# Antibody mutations against a Bacillota spore coat protein

Target, spore coat protein from a Bacillota bacterium: MVQTQGLTPTESWFAHEQLSKEQLCLKKCGIYSNQIQDPQLKGSVQRLIDSCQRHVNALQGIVGQTNM

Starting antibody Fv, with heavy (HC) and light (LC) chains each numbered sequentially: VH: QVQLVQSGAEVKKPGSSVKVSCKASGGLPKAYRISWVRQAPGQGLEWMGWIYIGVDNINYAQKFQGRVIITADESSNTAYMELNSLKSEDTAVYYCAKELFIYDEDDPDSDTYIMDIWGQGTMVTVSS VL: DIVLTQTPLSLPVSLGDQASISCRSSQSLVDSSGNNYLHWYLQKPGQSPKLLIYKASNRASGVPDRFSGSGSGTDFTLKISRVEAEDLGVYFCSQNLDKTTFTFGAGTKLELK

Folding the sequences together gives this model.
């Protein structure tokens, strides 16, 4: 009957909580990047933006699979 | 499923400004990049810059730095490109393109962005 | 800026021919993991560009398997095994090695003889 990739209530809570934090991280890194002039540091912050985007996409996939 | 619809064609005089809109609809993520790319008649494609909607992160091509202003209204999923001090050589079709974030779980270094959905283009004609 | 040089600029073909388009980069587009940040677009007459190939060799969704991309580093090739009428238009290569900025080649016009 249940072959779904469903998360437990605790796992679902964690996935949604972590998604919100990664989305906030993405927004904050965007703000930091706009204020940085040093090319090396700006490049590093841009890499952090890409990493946050990766985490958001992965967590959205997980959350979407458990959506009721 | 995602669609980009741009504002209509414009005829402008030299020295004026133009602001082109690009409304995204469909299954959009909370954060995504919209690039602006132009094409003069009979010429190739020229990247102008992008805005990261939901992130407020903006990058411009060096050639357009100081003349182009890219903005967005996050609540309406609409990006804008404003080009100032227009010259006849700015006559072109202006495209917006939504970038798709490509990632591979096995290789985090491989993450990148590609322009997978394009608007229909907005012809801007600059003539006296 | 990374310059992309496409050859030829114009490629006359007959339907059913094999076509080959070259893109050469002024700098290497491959990272230490072997990823190549070179992409191909087709602009059909009167239409917006459409993504064909990403990261040198990956076909975008809905792109027929007669399109294939190859190459690494500075030299890249797009091949069409059997040209069809719907394949006519201008092919552009593009790069975003730094994941932030983009440049395009000048284009290769695929047209009937």
């Amino acid at each position: 009957m249940v072959q779904t990739q469903g998360l437990t209530p605790t796992e679902s809570w964690f996935a949604h909580e972590q998604l919100s934090k990664e989305q906030l991280c993405l927004k904050k890194c965007g703000i930091y990047s706009n204020q940085i002039q040093d090319p090396q540091l700006k490049g590093s912050v841009q890499r952090l933006i890409d990493s946050c985007q990766r985490h958001v996409n992965a967590l959205q996939g997980i959350v979407g699979q458990t959506n009721m | 499923q995602v669609q980009l619809v741009q504002s209509g064609a414009e005829v402008k005089k030299p020295g004026s400004s133009v602001k082109v809109s690009c409304k995204a609809s469909g299954g959009l993520p909370k954060a995504y990049r919209i690039s602006w790319v132009r094409q003069a008649p009979g010429q190739g494609l020229e990247w102008m810059g992008w805005i990261y909607i939901g992130v407020d992160n903006i990058n411009y091509a060096q050639k357009f730095q100081g003349r182009v202003i890219i903005t967005a209204d996050e609540s309406s999923n609409t990006a804008y490109m404003e080009l100032n001090s227009l010259k006849s050589e700015d006559t072109a079709v202006y495209y917006c393109a939504k970038e798709l974030f490509i990632y591979d779980e096995d290789d985090p270094d491989s993450d990148t962005y590609i322009m997978d959905i394009w608007g229909q283009g907005t012809m801007v004609t600059v003539s006296s | 800026d990374i310059v992309l040089t496409q050859t030829p600029l114009s490629l006359p073909v007959s339907l059913g021919d094999q076509a080959s388009i070259s893109c050469r980069s002024s700098q290497s587009l491959v990272d230490s993991s072997g990823n190549n940040y070179l992409h191909w677009y087709l602009q059909k007459p009167g239409q917006s560009p459409k993504l064909l190939i990403y990261k040198a060799s990956n076909r975008a969704s809905g792109v027929p398997d007669r399109f294939s991309g190859s190459g690494s580093g500075t030299d890249f090739t797009l091949k069409i095994s059997r040209v069809e009428a719907e394949d006519l238009g201008v092919y552009f290569c593009s790069q975003n090695l730094d994941k932030t900025t983009f440049t395009f080649g000048a284009g290769t016009k695929l047209e009937l003889k």

Each variant's structure and change in binding came from computer prediction, not measurement.

## Step 1: HC N57->Y

With HC N57->Y, the binder was expected to bind less tightly. In CDR-H2, N57 had hydrogen-bonded to target Q46 and packed against target I49. The tyrosine variant could not be placed reliably, so poor room for the ring was only a guess. N57 stayed.

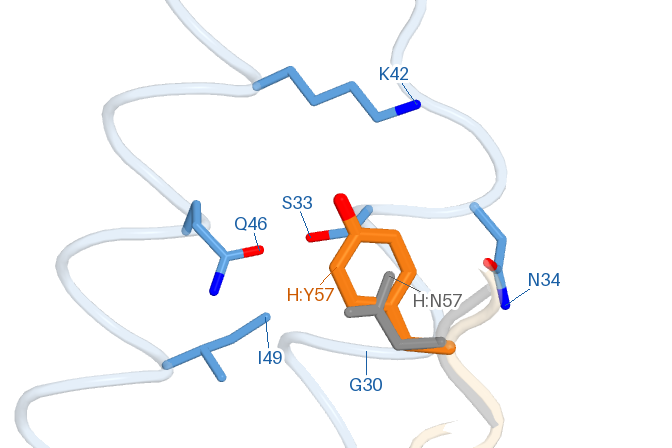
HC N57->Y near target Q46 and I49, with the old side chain gray, the new one orange and target residues blue. In every panel, a dashed line is a polar contact in that particular model; a bond that most other predictions lack is treated as absent in the text.

## Step 2: HC D107->N

The predicted outcome of HC D107->N for target engagement was no real change. This CDR-H3 residue only grazed target R54 in either form, suggesting that its charge contributed little. D107 was kept.

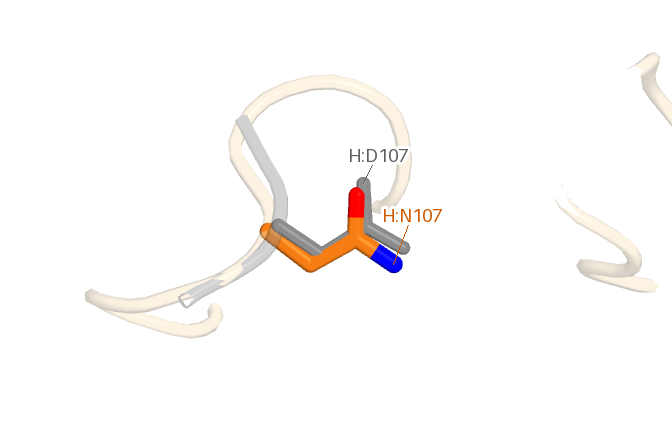
HC D107->N, with no target residue near enough to draw.

## Step 3: HC F101->Y

With HC F101->Y, the modelled complex seemed far more loosely bound. F101, in CDR-H3, had rested against target D50, Q53 and R54. The added hydroxyl may have been hard to accommodate there, though no trustworthy pose emerged to show it. F101 remained.

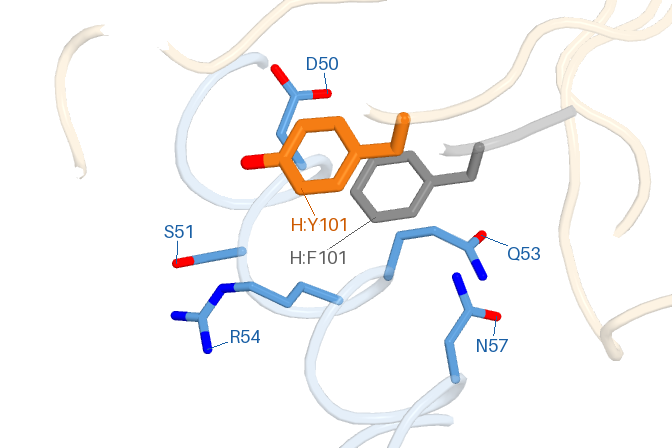
HC F101->Y beside target D50, Q53 and R54.

## Step 4: HC A31->S

In silico, HC A31->S left affinity about the same. Both small side chains brushed target L26 and Q53 from CDR-H1, and the serine hydroxyl found no steady partner. The mutation was dropped.

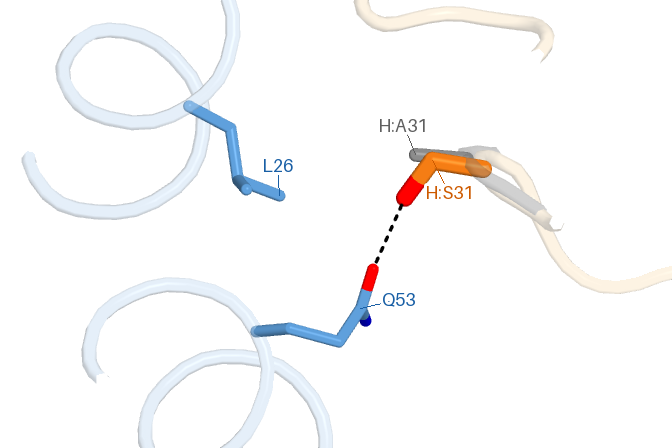
HC A31->S near target L26 and Q53.

## Step 5: HC K30->F

HC K30->F was a probable improvement in predicted binding. The CDR-H1 lysine had hardly reached target Q23, whereas phenylalanine packed against target Q23, L26 and K27. The ring likely helped by covering the leucine and the nonpolar stems of its neighbors, while removing a positive charge near target K27. F30 entered the working design.

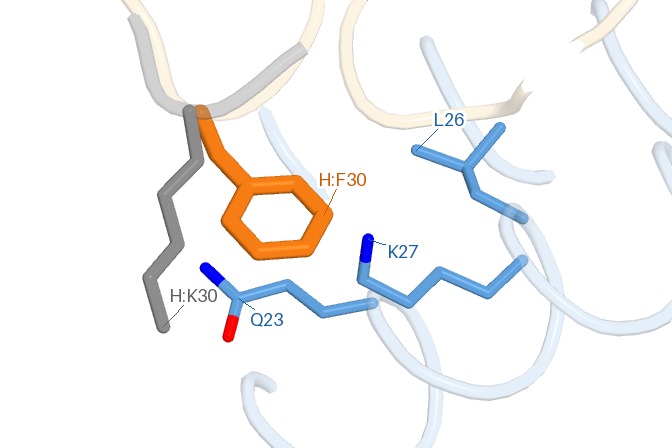
HC K30->F with target Q23, L26 and K27.

## Step 6: LC L97->F

With LC L97->F, the binder was expected to bind about as tightly as the working design. Neither residue made lasting contact with the target from this CDR-L3 position, so the ring apparently had nothing to cover. L97 stayed.

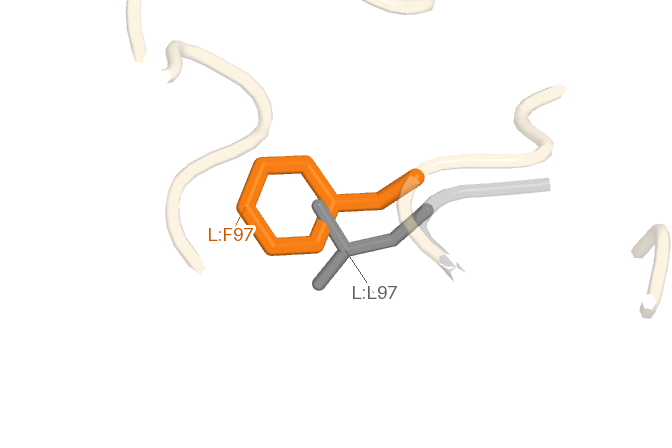
LC L97->F, with no target residue within drawing range.

## Step 7: HC D111->Y

The computed outcome of HC D111->Y for target engagement was an improvement. In CDR-H3, D111 had packed against target R54 and formed a salt bridge with it. Tyrosine instead lay against target D50 and hydrogen-bonded to it.

The gain came despite losing the salt bridge, HC F101's packing on target D50 and HC D107's backbone hydrogen bond to target R54. A neutral hydrogen-bond donor probably suited the surroundings of target D50 better than another acid. Y111 was carried forward.

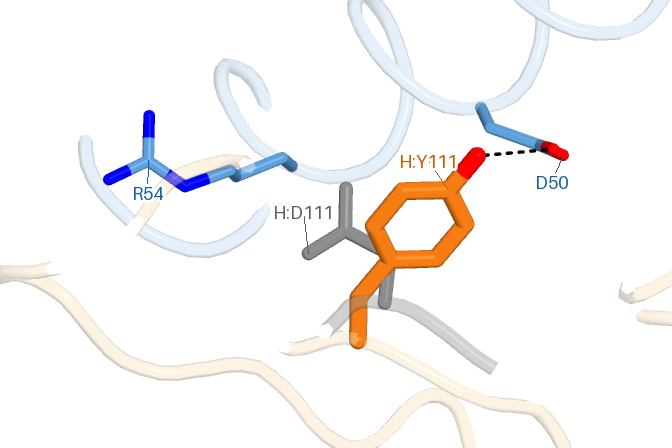
HC D111->Y with target D50 and R54.

## Step 8: HC Y113->N

With HC Y113->N, the predicted complex seemed more loosely bound. Y113, also in CDR-H3, had both packed against target D50 and hydrogen-bonded to it, and asparagine held no steady contact. Although it can donate hydrogen bonds, it was presumably too short. Y113 was retained.

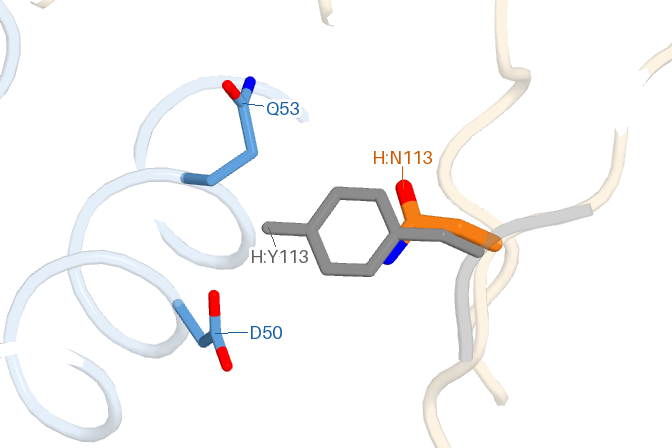
HC Y113->N near target D50 and Q53.

## Step 9: HC F101->H

In silico, HC F101->H lowered affinity. Histidine preserved the packing on target Q53 and R54 and added a hydrogen bond to target N57, while HC Y52 gained packing on target Q53. These contacts did not explain the loss, but together with step 3 it suggested a preference for a nonpolar ring. F101 stayed.

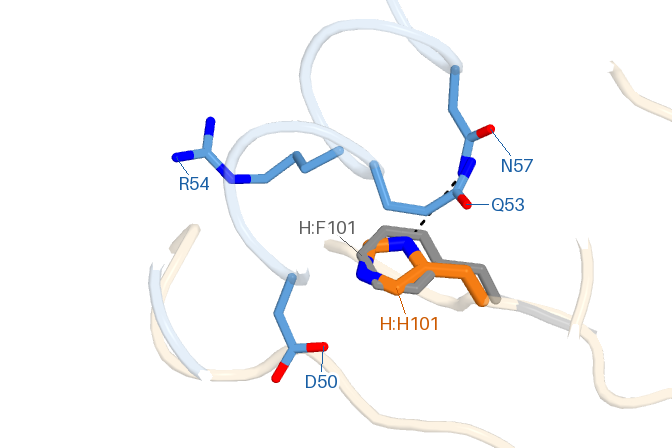
HC F101->H with target D50, Q53, R54 and N57.

## Step 10: HC Y111->E

HC Y111->E was a probable impairment of modelled binding. Glutamate restored the salt bridge to target R54, and HC F101 regained its packing on target D50. However, E111 lay against target D50 without tyrosine's hydrogen bond, bringing two negative charges together. That repulsion and the missing bond likely outweighed the bridge, so Y111 remained.

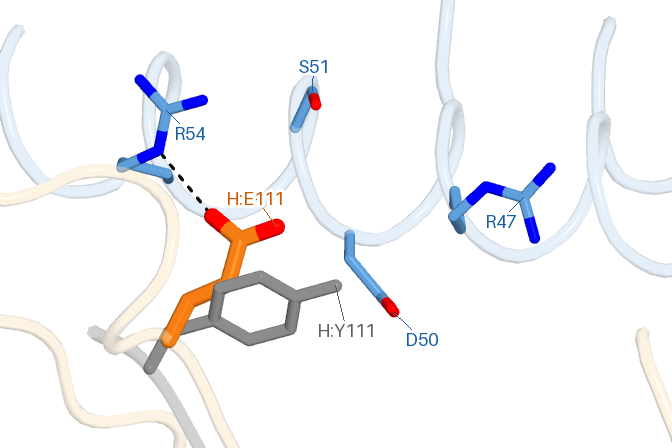
HC Y111->E among target R47, D50, S51 and R54.

## Step 11: HC Y103->W

With HC Y103->W, the binder was expected to bind roughly as tightly as before. Tyrosine had packed against target R54, N57 and A58 from CDR-H3, and tryptophan kept R54 and N57. Either aromatic seemed adequate, and the working design kept Y103.

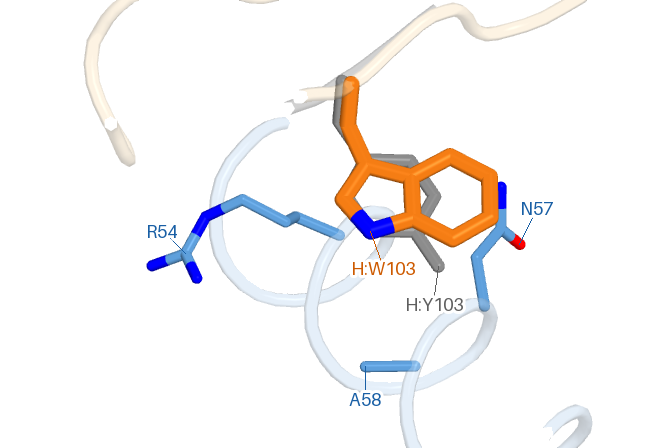
HC Y103->W with target R54, N57 and A58.

## Step 12: HC N57->V

The predicted outcome of HC N57->V for target engagement was an improvement. In the working design, asparagine had hydrogen-bonded to target S33 and Q46 and packed on target I49. Valine gave these up and settled against target G30.

Glycine leaves a shallow hollow on a helix, which may fit a compact nonpolar group better than the tyrosine of step 1. The lost hydrogen bonds may also have been worth little, since water competes for such bonds. V57 was adopted.

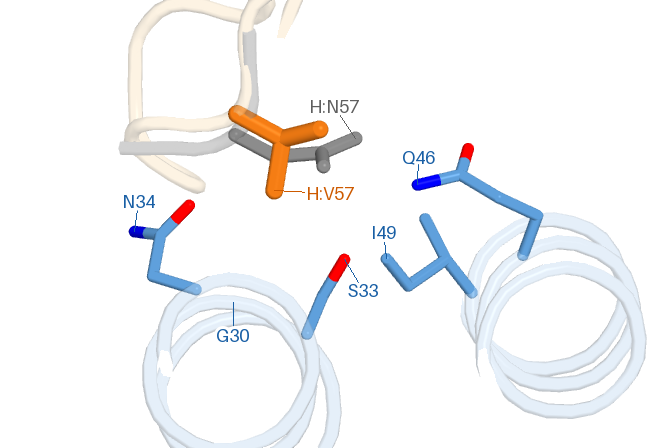
HC N57->V near target G30, S33, Q46 and I49.

## Step 13: HC F101->Y

With HC F101->Y, now on the updated working design, the modelled complex seemed more loosely bound. Tyrosine kept the packing on target D50, Q53 and R54 and hydrogen-bonded to the D50 backbone, and HC P108 gained packing on target R54.

However, HC D104 and E105 lost their backbone hydrogen bonds to target R54, and HC Y103 lost its packing on target N57. Accommodating the hydroxyl may have disturbed the rest of CDR-H3. F101 was kept.

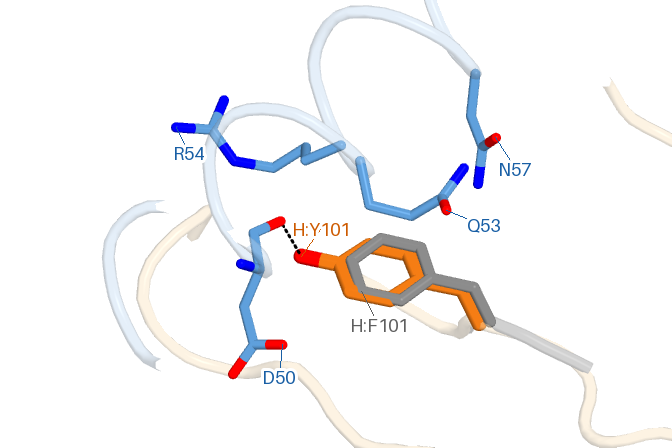
HC F101->Y with target D50, Q53, R54 and N57.

## Step 14: LC T100->D

In silico, LC T100->D raised affinity. Threonine had made no consistent target contact from CDR-L3, but aspartate formed a salt bridge with target R47, and LC K99 began packing against the same arginine. The charge pair plausibly gave the light chain a foothold. D100 joined the working design.

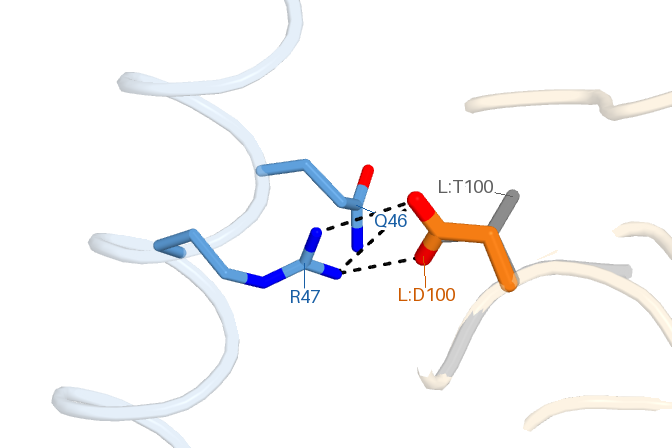
LC T100->D with target Q46 and R47.

## Step 15: LC D98->S

LC D98->S was a probable wash for predicted binding. Both residues only skimmed target R47 from CDR-L3, so this acid, unlike LC D100, seemed poorly placed to pair with it. D98 stayed.

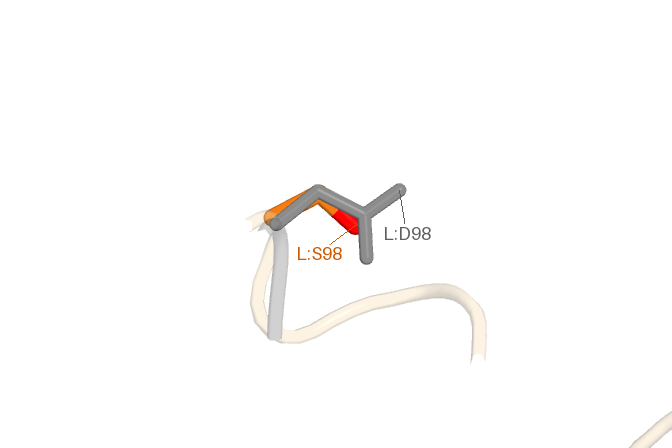
LC D98->S, with no target residue close enough to show.

## Step 16: HC D56->G

With HC D56->G, the binder was expected to bind about as tightly. The CDR-H2 backbone hydrogen bond to target N34 survived removal of the side chain, which therefore appeared dispensable. The mutation was not carried forward.

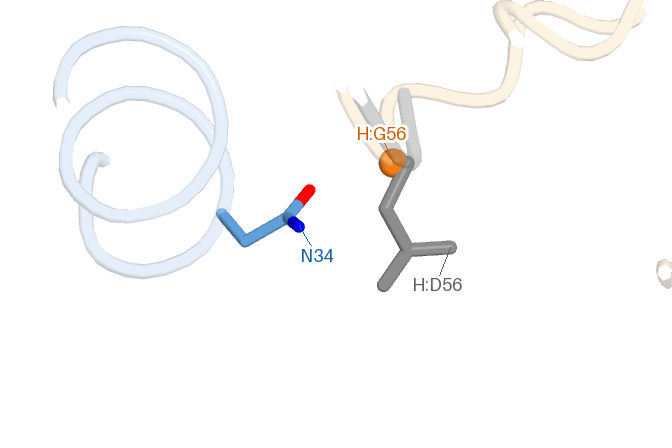
HC D56->G beside target N34.

## The final design

The best design combined HC K30->F/N57->V/D111->Y with LC T100->D. It was predicted to bind far better than the starting antibody, with a confidently modelled interface.

Final sequence: VH: QVQLVQSGAEVKKPGSSVKVSCKASGGLPFAYRISWVRQAPGQGLEWMGWIYIGVDVINYAQKFQGRVIITADESSNTAYMELNSLKSEDTAVYYCAKELFIYDEDDPDSYTYIMDIWGQGTMVTVSS VL: DIVLTQTPLSLPVSLGDQASISCRSSQSLVDSSGNNYLHWYLQKPGQSPKLLIYKASNRASGVPDRFSGSGSGTDFTLKISRVEAEDLGVYFCSQNLDKDTFTFGAGTKLELK

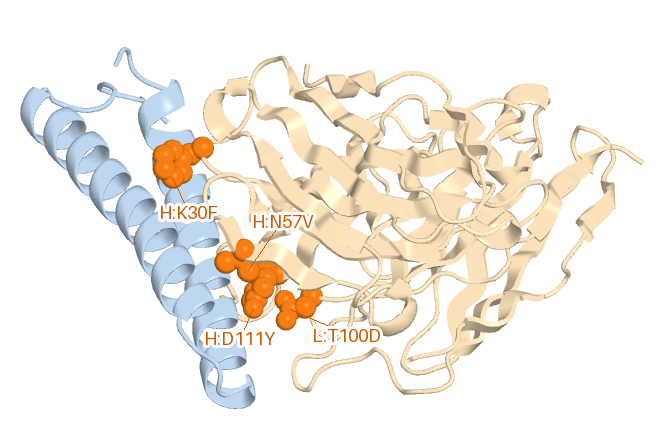
The final complex, with the target pale blue, the binder pale orange and side chains that differ from the start as orange spheres.

## What the predictions favor on this target

The predictions favored nonpolar side chains along one helical stretch of the target: an aromatic at HC 30 over target Q23, L26 and K27, and a compact valine at HC 57 against target G30. HC V55 covered target L26 and I49, HC Y52 engaged target I49 and Q53, and framework HC E74 paired with target K27, though these were never varied.

Along the other stretch, target D50 favored tyrosines at HC 111 and 113, each supplying packing and a hydrogen bond. Target Q53 and R54 favored phenylalanine at HC 101, with tyrosine or tryptophan acceptable at HC 103 and the backbone of HC 104 and 105 holding R54. Target R47 favored an acid at LC 100.

The predictions disfavored acids at HC 111, even with a salt bridge to target R54, along with polar rings at HC 101, bulky tyrosine at HC 57 and short asparagine at HC 113. Mutations that left a marginal or backbone-only contact as it was made little computed difference.